Designing a nanobody against ribosome-binding factor A

The target is ribosome-binding factor A from a Clostridiales bacterium.

Target sequence: MSFRIDRLNSEMRKVIADVIDNKIKDPRVTQMVSVTNVEVAKDLKTAKVYLSIFGDEDKCKATFEAIRNAAGFIRKELSVAFSEIRSVPSLEFKLDTSMQYSSKIESILEDIKNGGGNNGN

Starting nanobody, numbered sequentially along the chain: QVQLVESGGGLVQAGGSLRLSCAASGSISDNNMMGWYRQAPGKQRELVAAINRNGRTNYADSVKGRFTISRDNAKNTVYLQMNSLKPGDTAVYYCNLIEFFPGGAKAYWGQGTQVTVSS

Predicted structure:
Amino acid sequence: MSFRIDRLNSEMRKVIADVIDNKIKDPRVTQMVSVTNVEVAKDLKTAKVYLSIFGDEDKCKATFEAIRNAAGFIRKELSVAFSEIRSVPSLEFKLDTSMQYSSKIESILEDIKNGGGNNGN
Amino acid sequence: QVQLVESGGGLVQAGGSLRLSCAASGSISDNNMMGWYRQAPGKQRELVAAINRNGRTNYADSVKGRFTISRDNAKNTVYLQMNSLKPGDTAVYYCNLIEFFPGGAKAYWGQGTQVTVSS
Repeated sequence: MSFRIDRLNSEMRKVIADVIDNKIKDPRVTQMVSVTNVEVAKDLKTAKVYLSIFGDEDKCKATFEAIRNAAGFIRKELSVAFSEIRSVPSLEFKLDTSMQYSSKIESILEDIKNGGGNNGN
Repeated sequence: QVQLVESGGGLVQAGGSLRLSCAASGSISDNNMMGWYRQAPGKQRELVAAINRNGRTNYADSVKGRFTISRDNAKNTVYLQMNSLKPGDTAVYYCNLIEFFPGGAKAYWGQGTQVTVSS
């Protein structure tokens, strides 16, 4: 069971990423998006979809809302891709903050590399 | 575990062109993004362009229409074609690869390559 769930998570991640990158037509999807994880619930009724979004905070919020508003469209695309599954899970989109922390972590590492004791974070 | 090797920097006259290349080697997950950042003296490092494995791109406003990012997924290599170069493009250009994991990301950086645009 967990092995099959892990493979389903991975395959759904790839399909969702492709739909976001290539099939959503909403012009508010302006920012680069990465689907970092998909967590299908054990009962297969719901899935959490974690997104990292690059760029200015306001544009990232608009991109996130546009993707969230497209959940029904994305779910339809999933049902086409996974036609052998009787019912694909409904989707709950969440922000993965790793990209924001990644940029800050890299700034901190640069300060240490440059001998910094005076860094500002 | 990932190493990035940049090439293609140098000195060029304004209006000229350069092509940067960056090859990534090592064990690289299929959930990654590659890109180019630059840092001019006294300024913060800024994104120039990024590209994911699906070919979706993002550009800084200052380079749109002049720079083109592309990648070869089989070689894990990213390219930056820089046309119509201006003195304001003078900077150290850094290749970047970001691997995404559940709840996290890891960034790798190249050593940087100098691009100098003379008037």

All structures and effects on binding described here are computational predictions, not measurements.

1. N54S+G103Y is predicted to destabilize the complex severely. In the starting design, nanobody N54 in CDR2 hydrogen-bonds to and packs against target D21, while G103 in CDR3 only grazes target D96 and S98. The mutant has no reliable docking position. Serine may be too short to reach D21, or tyrosine too bulky, but the two effects cannot be separated.

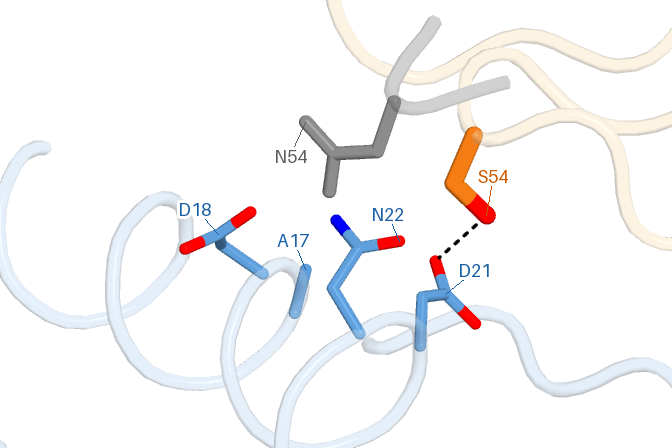
N54S beside target A17, D18, D21 and N22, with the old side chain gray, the new one orange and target residues blue. Throughout, dashed lines are the polar contacts of just the one model drawn; the text follows the consensus of the predictions, so the two can differ.

2. For N52L, the predicted effect is strongly negative. Nanobody N52, also in CDR2, makes a second hydrogen bond to target D21, and with leucine the binder cannot be placed with confidence. Leucine is similar in size but has no polar group, so it probably deprives the carboxylate of a needed partner.

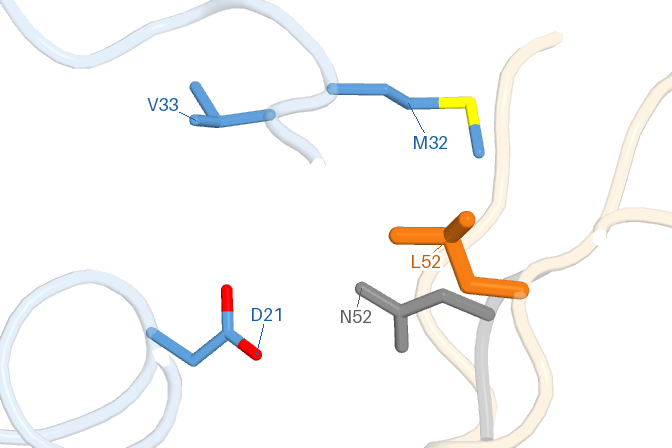
N52L with target D21, M32 and V33.

3. N31R leaves the modelled interaction about as strong as before. The CDR1 asparagine packs against target R13 and hydrogen-bonds to the backbone of V35. In a shifted pose, arginine keeps the R13 contact, lies against target T36 and bonds to its backbone instead. It also brings a positive charge close to R13, which may cancel any gain.

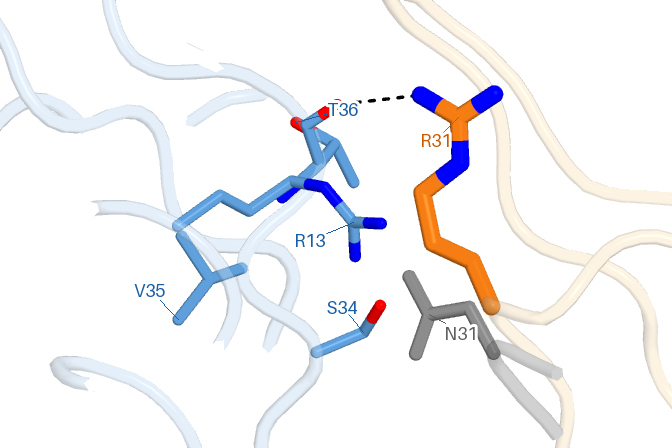
N31R with target R13, S34, V35 and T36.

4. The N54K mutant is expected to be a much weaker binder. Asparagine both bonds to and packs against target D21, whereas lysine yields no dependable model of the complex. Although lysine could in principle pair with aspartate, the result suggests that a compact amide fits here in a way that a long, charged chain does not.

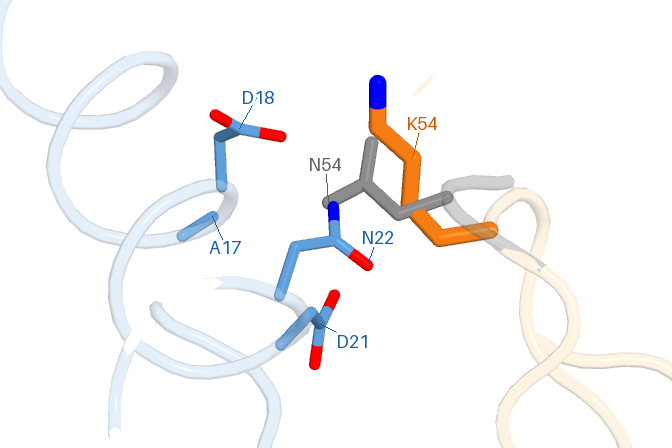
N54K with target A17, D18, D21 and N22.

5. With N52D, the modelled interaction gets far weaker, and no well-defined pose remains. Aspartate keeps the shape of asparagine but replaces the donor facing target D21 with a like charge. Together with the leucine result, this points to a need for hydrogen-bond donation at position 52.

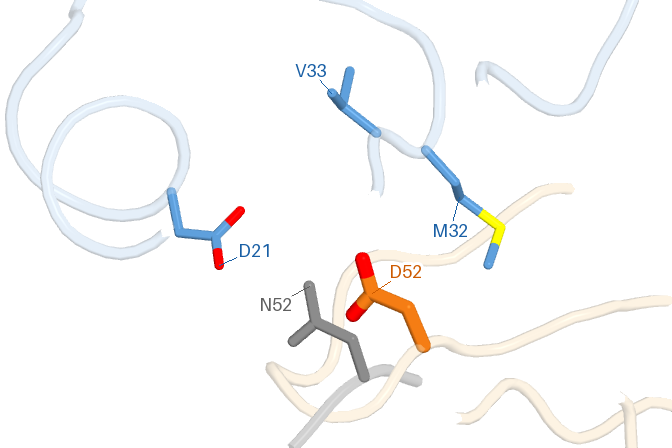
N52D with target D21, M32 and V33.

6. The predicted effect of I98L is neutral. This CDR3 isoleucine has no consistent contact with the target, while leucine meets helical target residue I105 as the pose shifts. The added hydrophobic contact brings no evident benefit, and the starting design remains the current lead.

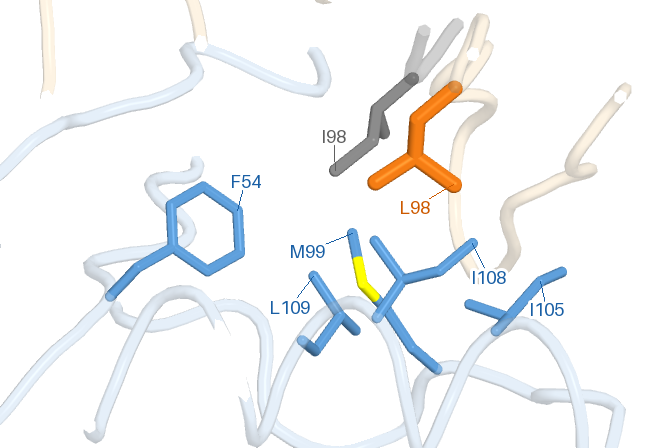
I98L with target F54, M99, I105, I108 and L109.

7. N58M is predicted to stabilize the complex, and this mutant becomes the current lead. The CDR2 asparagine only brushes target M32, but methionine packs against both M32 and F54 on the target's strands. A longer, nonpolar side chain plausibly suits this hydrophobic patch. The pose also adjusts, bringing framework R45 and W109 against target I105 and nanobody A105 against target M99, so the gain may be spread across the interface.

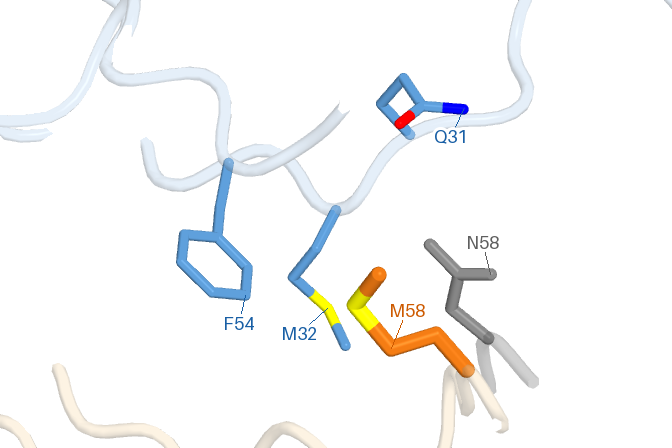
N58M with target Q31, M32 and F54.

8. Added to the N58M lead, R56M makes the modelled interaction weaker. The CDR2 arginine packs against target D21 and M32 and hydrogen-bonds to the backbone of V29; methionine retains only M32. As the binder moves, its F100 reaches target T36, but framework Y37 leaves target I108, and R45 and W109 leave I105. Both the local and the distant losses may contribute.

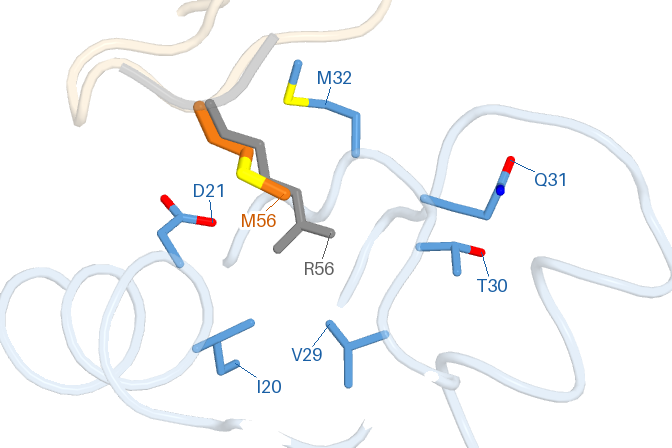
R56M with target D21, V29, T30, Q31 and M32.

9. A107V is predicted to leave the stability of the complex essentially unchanged. The CDR3 alanine rests against target I112, whereas valine only skims D111. Nanobody F100 gains contact with target T36, perhaps offsetting the loss.

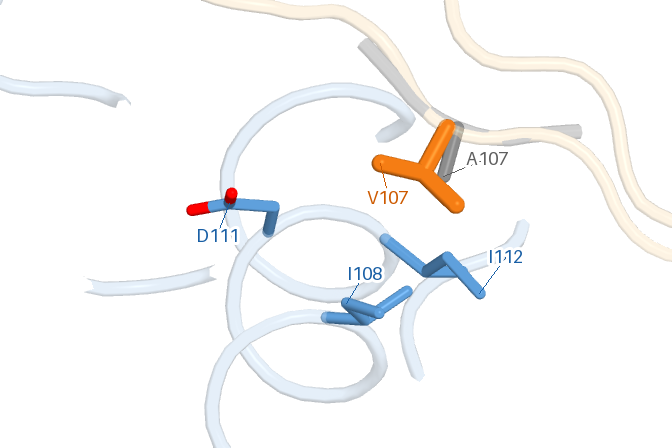
A107V with target I108, D111 and I112.

10. The R56H mutant is expected to be a weaker binder than the current lead. Histidine packs against target D21 and hydrogen-bonds to it, but lacks arginine's contacts with M32 and the V29 backbone. In the altered pose, nanobody F100 again meets target T36, and W109 loses target I105. Methionine and histidine each keep only one side of the site, which suggests that residue 56 should span both D21 and M32.

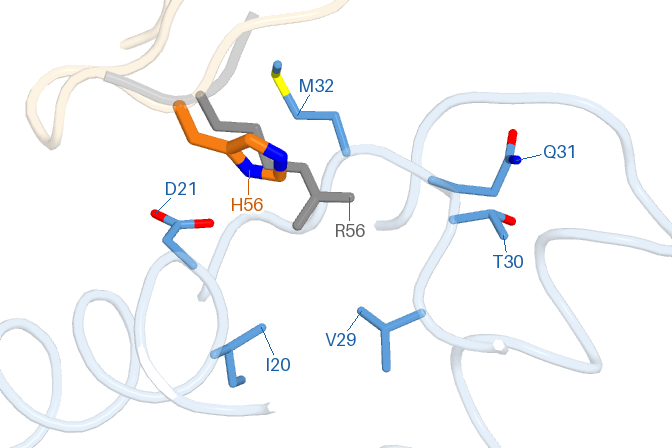
R56H with target D21, V29, T30, Q31 and M32.

11. N52D, now on the N58M background, is again predicted to destabilize the complex greatly. Here the asparagine packs against target M32 as well as bonding to D21, and aspartate once more leaves the docking uncertain. The extra packing at position 58 apparently cannot compensate for two neighbouring carboxylates.

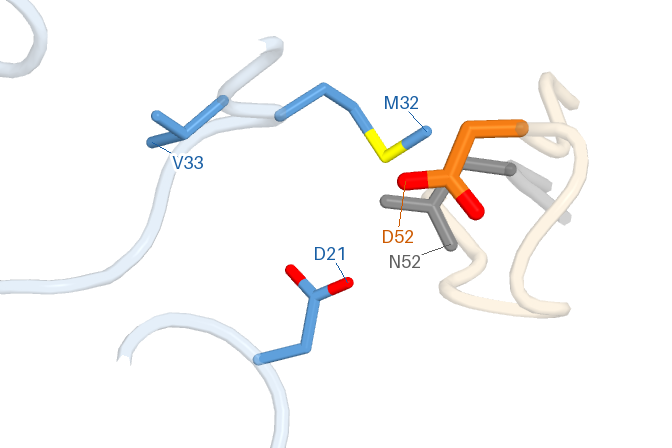
N52D in the N58M design, with target D21, M32 and V33.

12. G103I has no appreciable predicted effect. In the current lead, the glycine backbone hydrogen-bonds to target D96, while isoleucine makes no lasting contact. The pose shifts, framework Y37 and R45 lose target I108 and I105, and nanobody F100 gains target T36. The contacts do not explain why these losses cost so little, but glycine seems dispensable here.

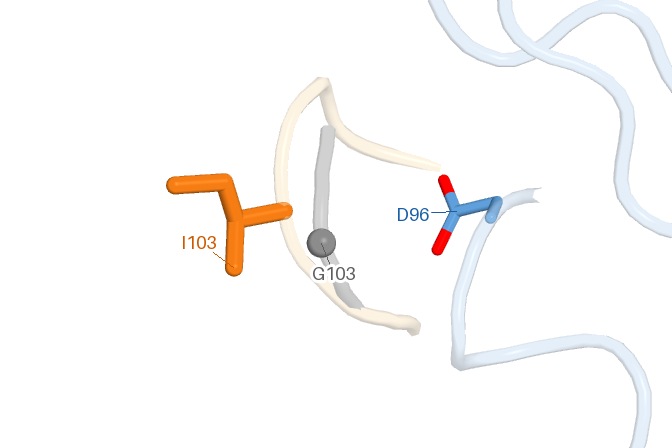
G103I with target D96.

13. For M33Q+T57K, the modelled interaction is neither stronger nor weaker. Nanobody M33 in CDR1 packs against target M32 and F54, which the more polar glutamine touches only lightly, along with S34. Position 57 in CDR2 stays at the fringe of target M32 with either residue. In the shifted pose, nanobody M58 gains target Q31 while R45 and W109 lose I105, and the pair is not carried forward.

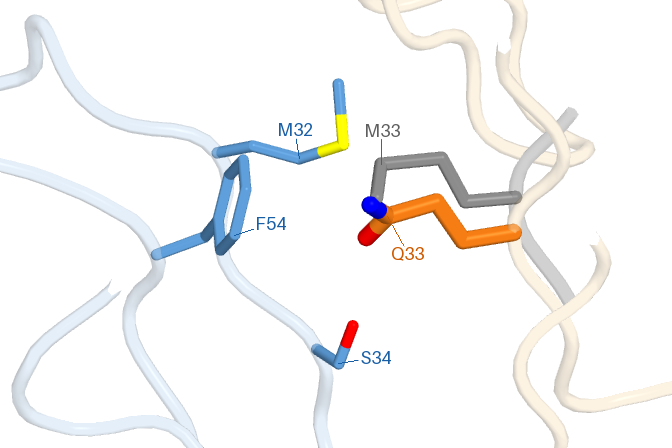
M33Q with target M32, S34 and F54.

14. The predicted effect of R56F+G103M is positive, and both changes join N58M in the current lead. Phenylalanine gives up arginine's bond to the target V29 backbone but packs against D21, T30, Q31 and M32, its flat ring covering the loop as well as both sides of the site. M103 loses glycine's backbone bond to target D96 and only grazes S98. With the pose adjusted, nanobody A50, M58 and F100 gain target M32, Q31 and T36, respectively. The contacts suggest a larger role for F56, but neither change is tested alone.

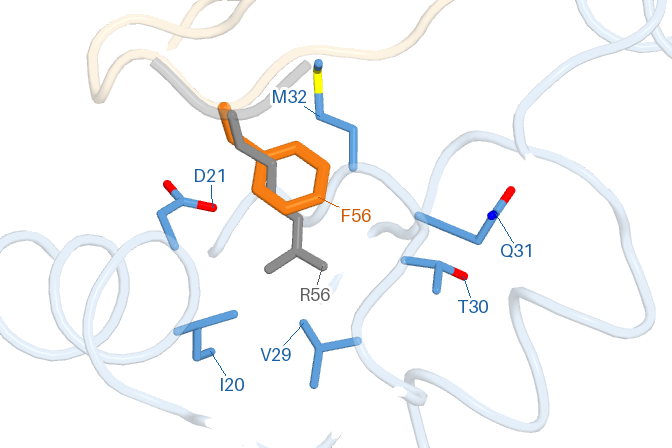
R56F with target D21, V29, T30, Q31 and M32.

15. F56Y is predicted to destabilize the complex sharply. Tyrosine keeps target Q31 and M32 and hydrogen-bonds to the T30 backbone, but no longer packs against D21 or T30. The binder shifts, and its M58 loses target Q31. Accommodating the hydroxyl may pull the ring away from D21, consistent with the idea that this residue must bridge D21 and M32.

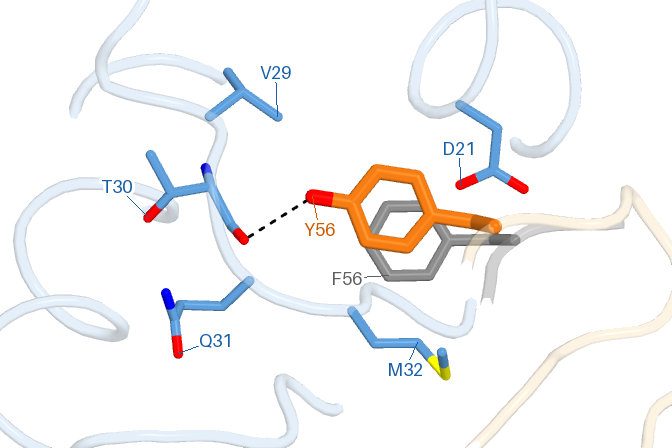
F56Y with target D21, V29, T30, Q31 and M32.

16. The modelled interaction gets much weaker with I51W. Both side chains make only marginal contact with target M32, and the shifted pose even adds packing between nanobody F100 and target F54, so the contacts do not account for the drop. This position usually faces the nanobody core, where tryptophan might distort the base of CDR2.

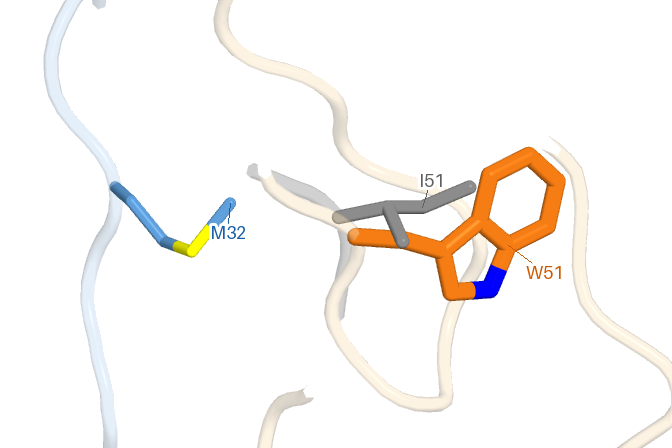
I51W with target M32.

17. G104D+A105T is expected to bind about as well as the current lead. In CDR3, aspartate loses glycine's faint contact with target S98, and threonine packs against target M99 just as alanine does. The pose moves so that framework R45 meets target L109 and I112, while nanobody A50 leaves target M32. These exchanges appear to balance, and neither change is kept.

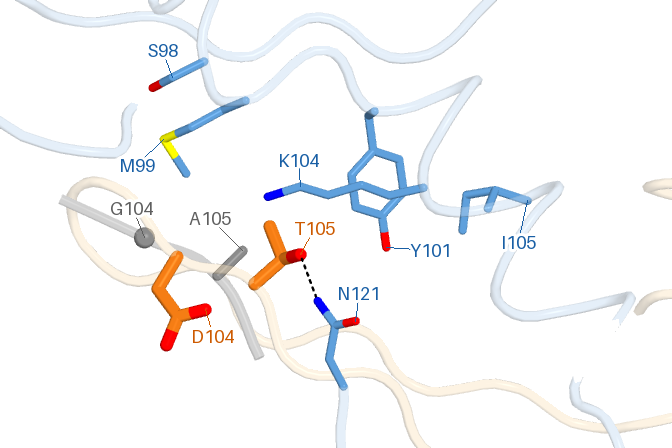
G104D+A105T with target S98, M99, Y101, K104 and I105.

18. The P102Y mutant is expected to be a stronger binder and becomes the current lead. The CDR3 proline packs only against target N37, while tyrosine also reaches Y50 and D96. Its large, partly polar ring plausibly suits this mix of aromatic and polar neighbours. In the new pose, nanobody N31 hydrogen-bonds to target S34, and framework Y37 and R45 pack against target L109 and I112. These gains apparently outweigh the loss of the salt bridge from nanobody D30 to target K14 and of the packing of N31 and A50 on target R13 and M32.

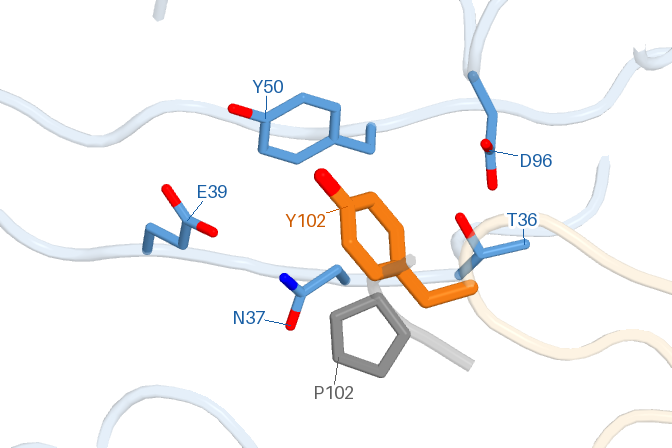
P102Y with target T36, N37, E39, Y50 and D96.

The best design overall carries R56F+N58M+P102Y+G103M. It has a confidently modelled interface and is expected to be a much stronger binder than the starting nanobody.

Final sequence: QVQLVESGGGLVQAGGSLRLSCAASGSISDNNMMGWYRQAPGKQRELVAAINRNGFTMYADSVKGRFTISRDNAKNTVYLQMNSLKPGDTAVYYCNLIEFFYMGAKAYWGQGTQVTVSS

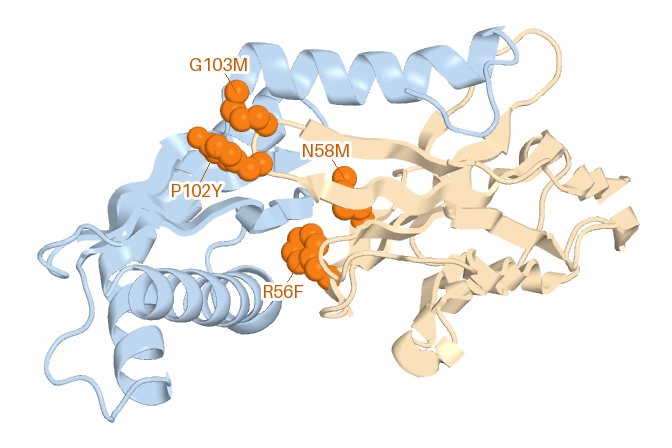
The whole final complex, with the target pale blue, the binder pale orange and side chains that differ from the start as orange spheres.

Against this target, the predictions favor neutral amides at nanobody positions 52 and 54, both hydrogen-bonding to target D21. Next to them, they favor hydrophobic cover around target M32: methionine at 58, and phenylalanine at 56 reaching from D21 across the V29–Q31 loop. In CDR3, they favor tyrosine at 102 against target N37, Y50 and D96. The final model is further supported by a salt bridge from nanobody D30 to target R13, hydrogen bonds from N31 to target S34 and V35, and packing of framework Y37, R45 and W109 on target L109 and I112. The changes tried at nanobody positions 31, 98 and 107, and isoleucine at 103, make little predicted difference.

The changes to avoid, according to the predictions, are leucine or aspartate at 52, lysine at 54, tryptophan at 51, and methionine, histidine or tyrosine at 56. A new hydrogen bond at 56 does not appear to make up for losing contact with either target D21 or M32.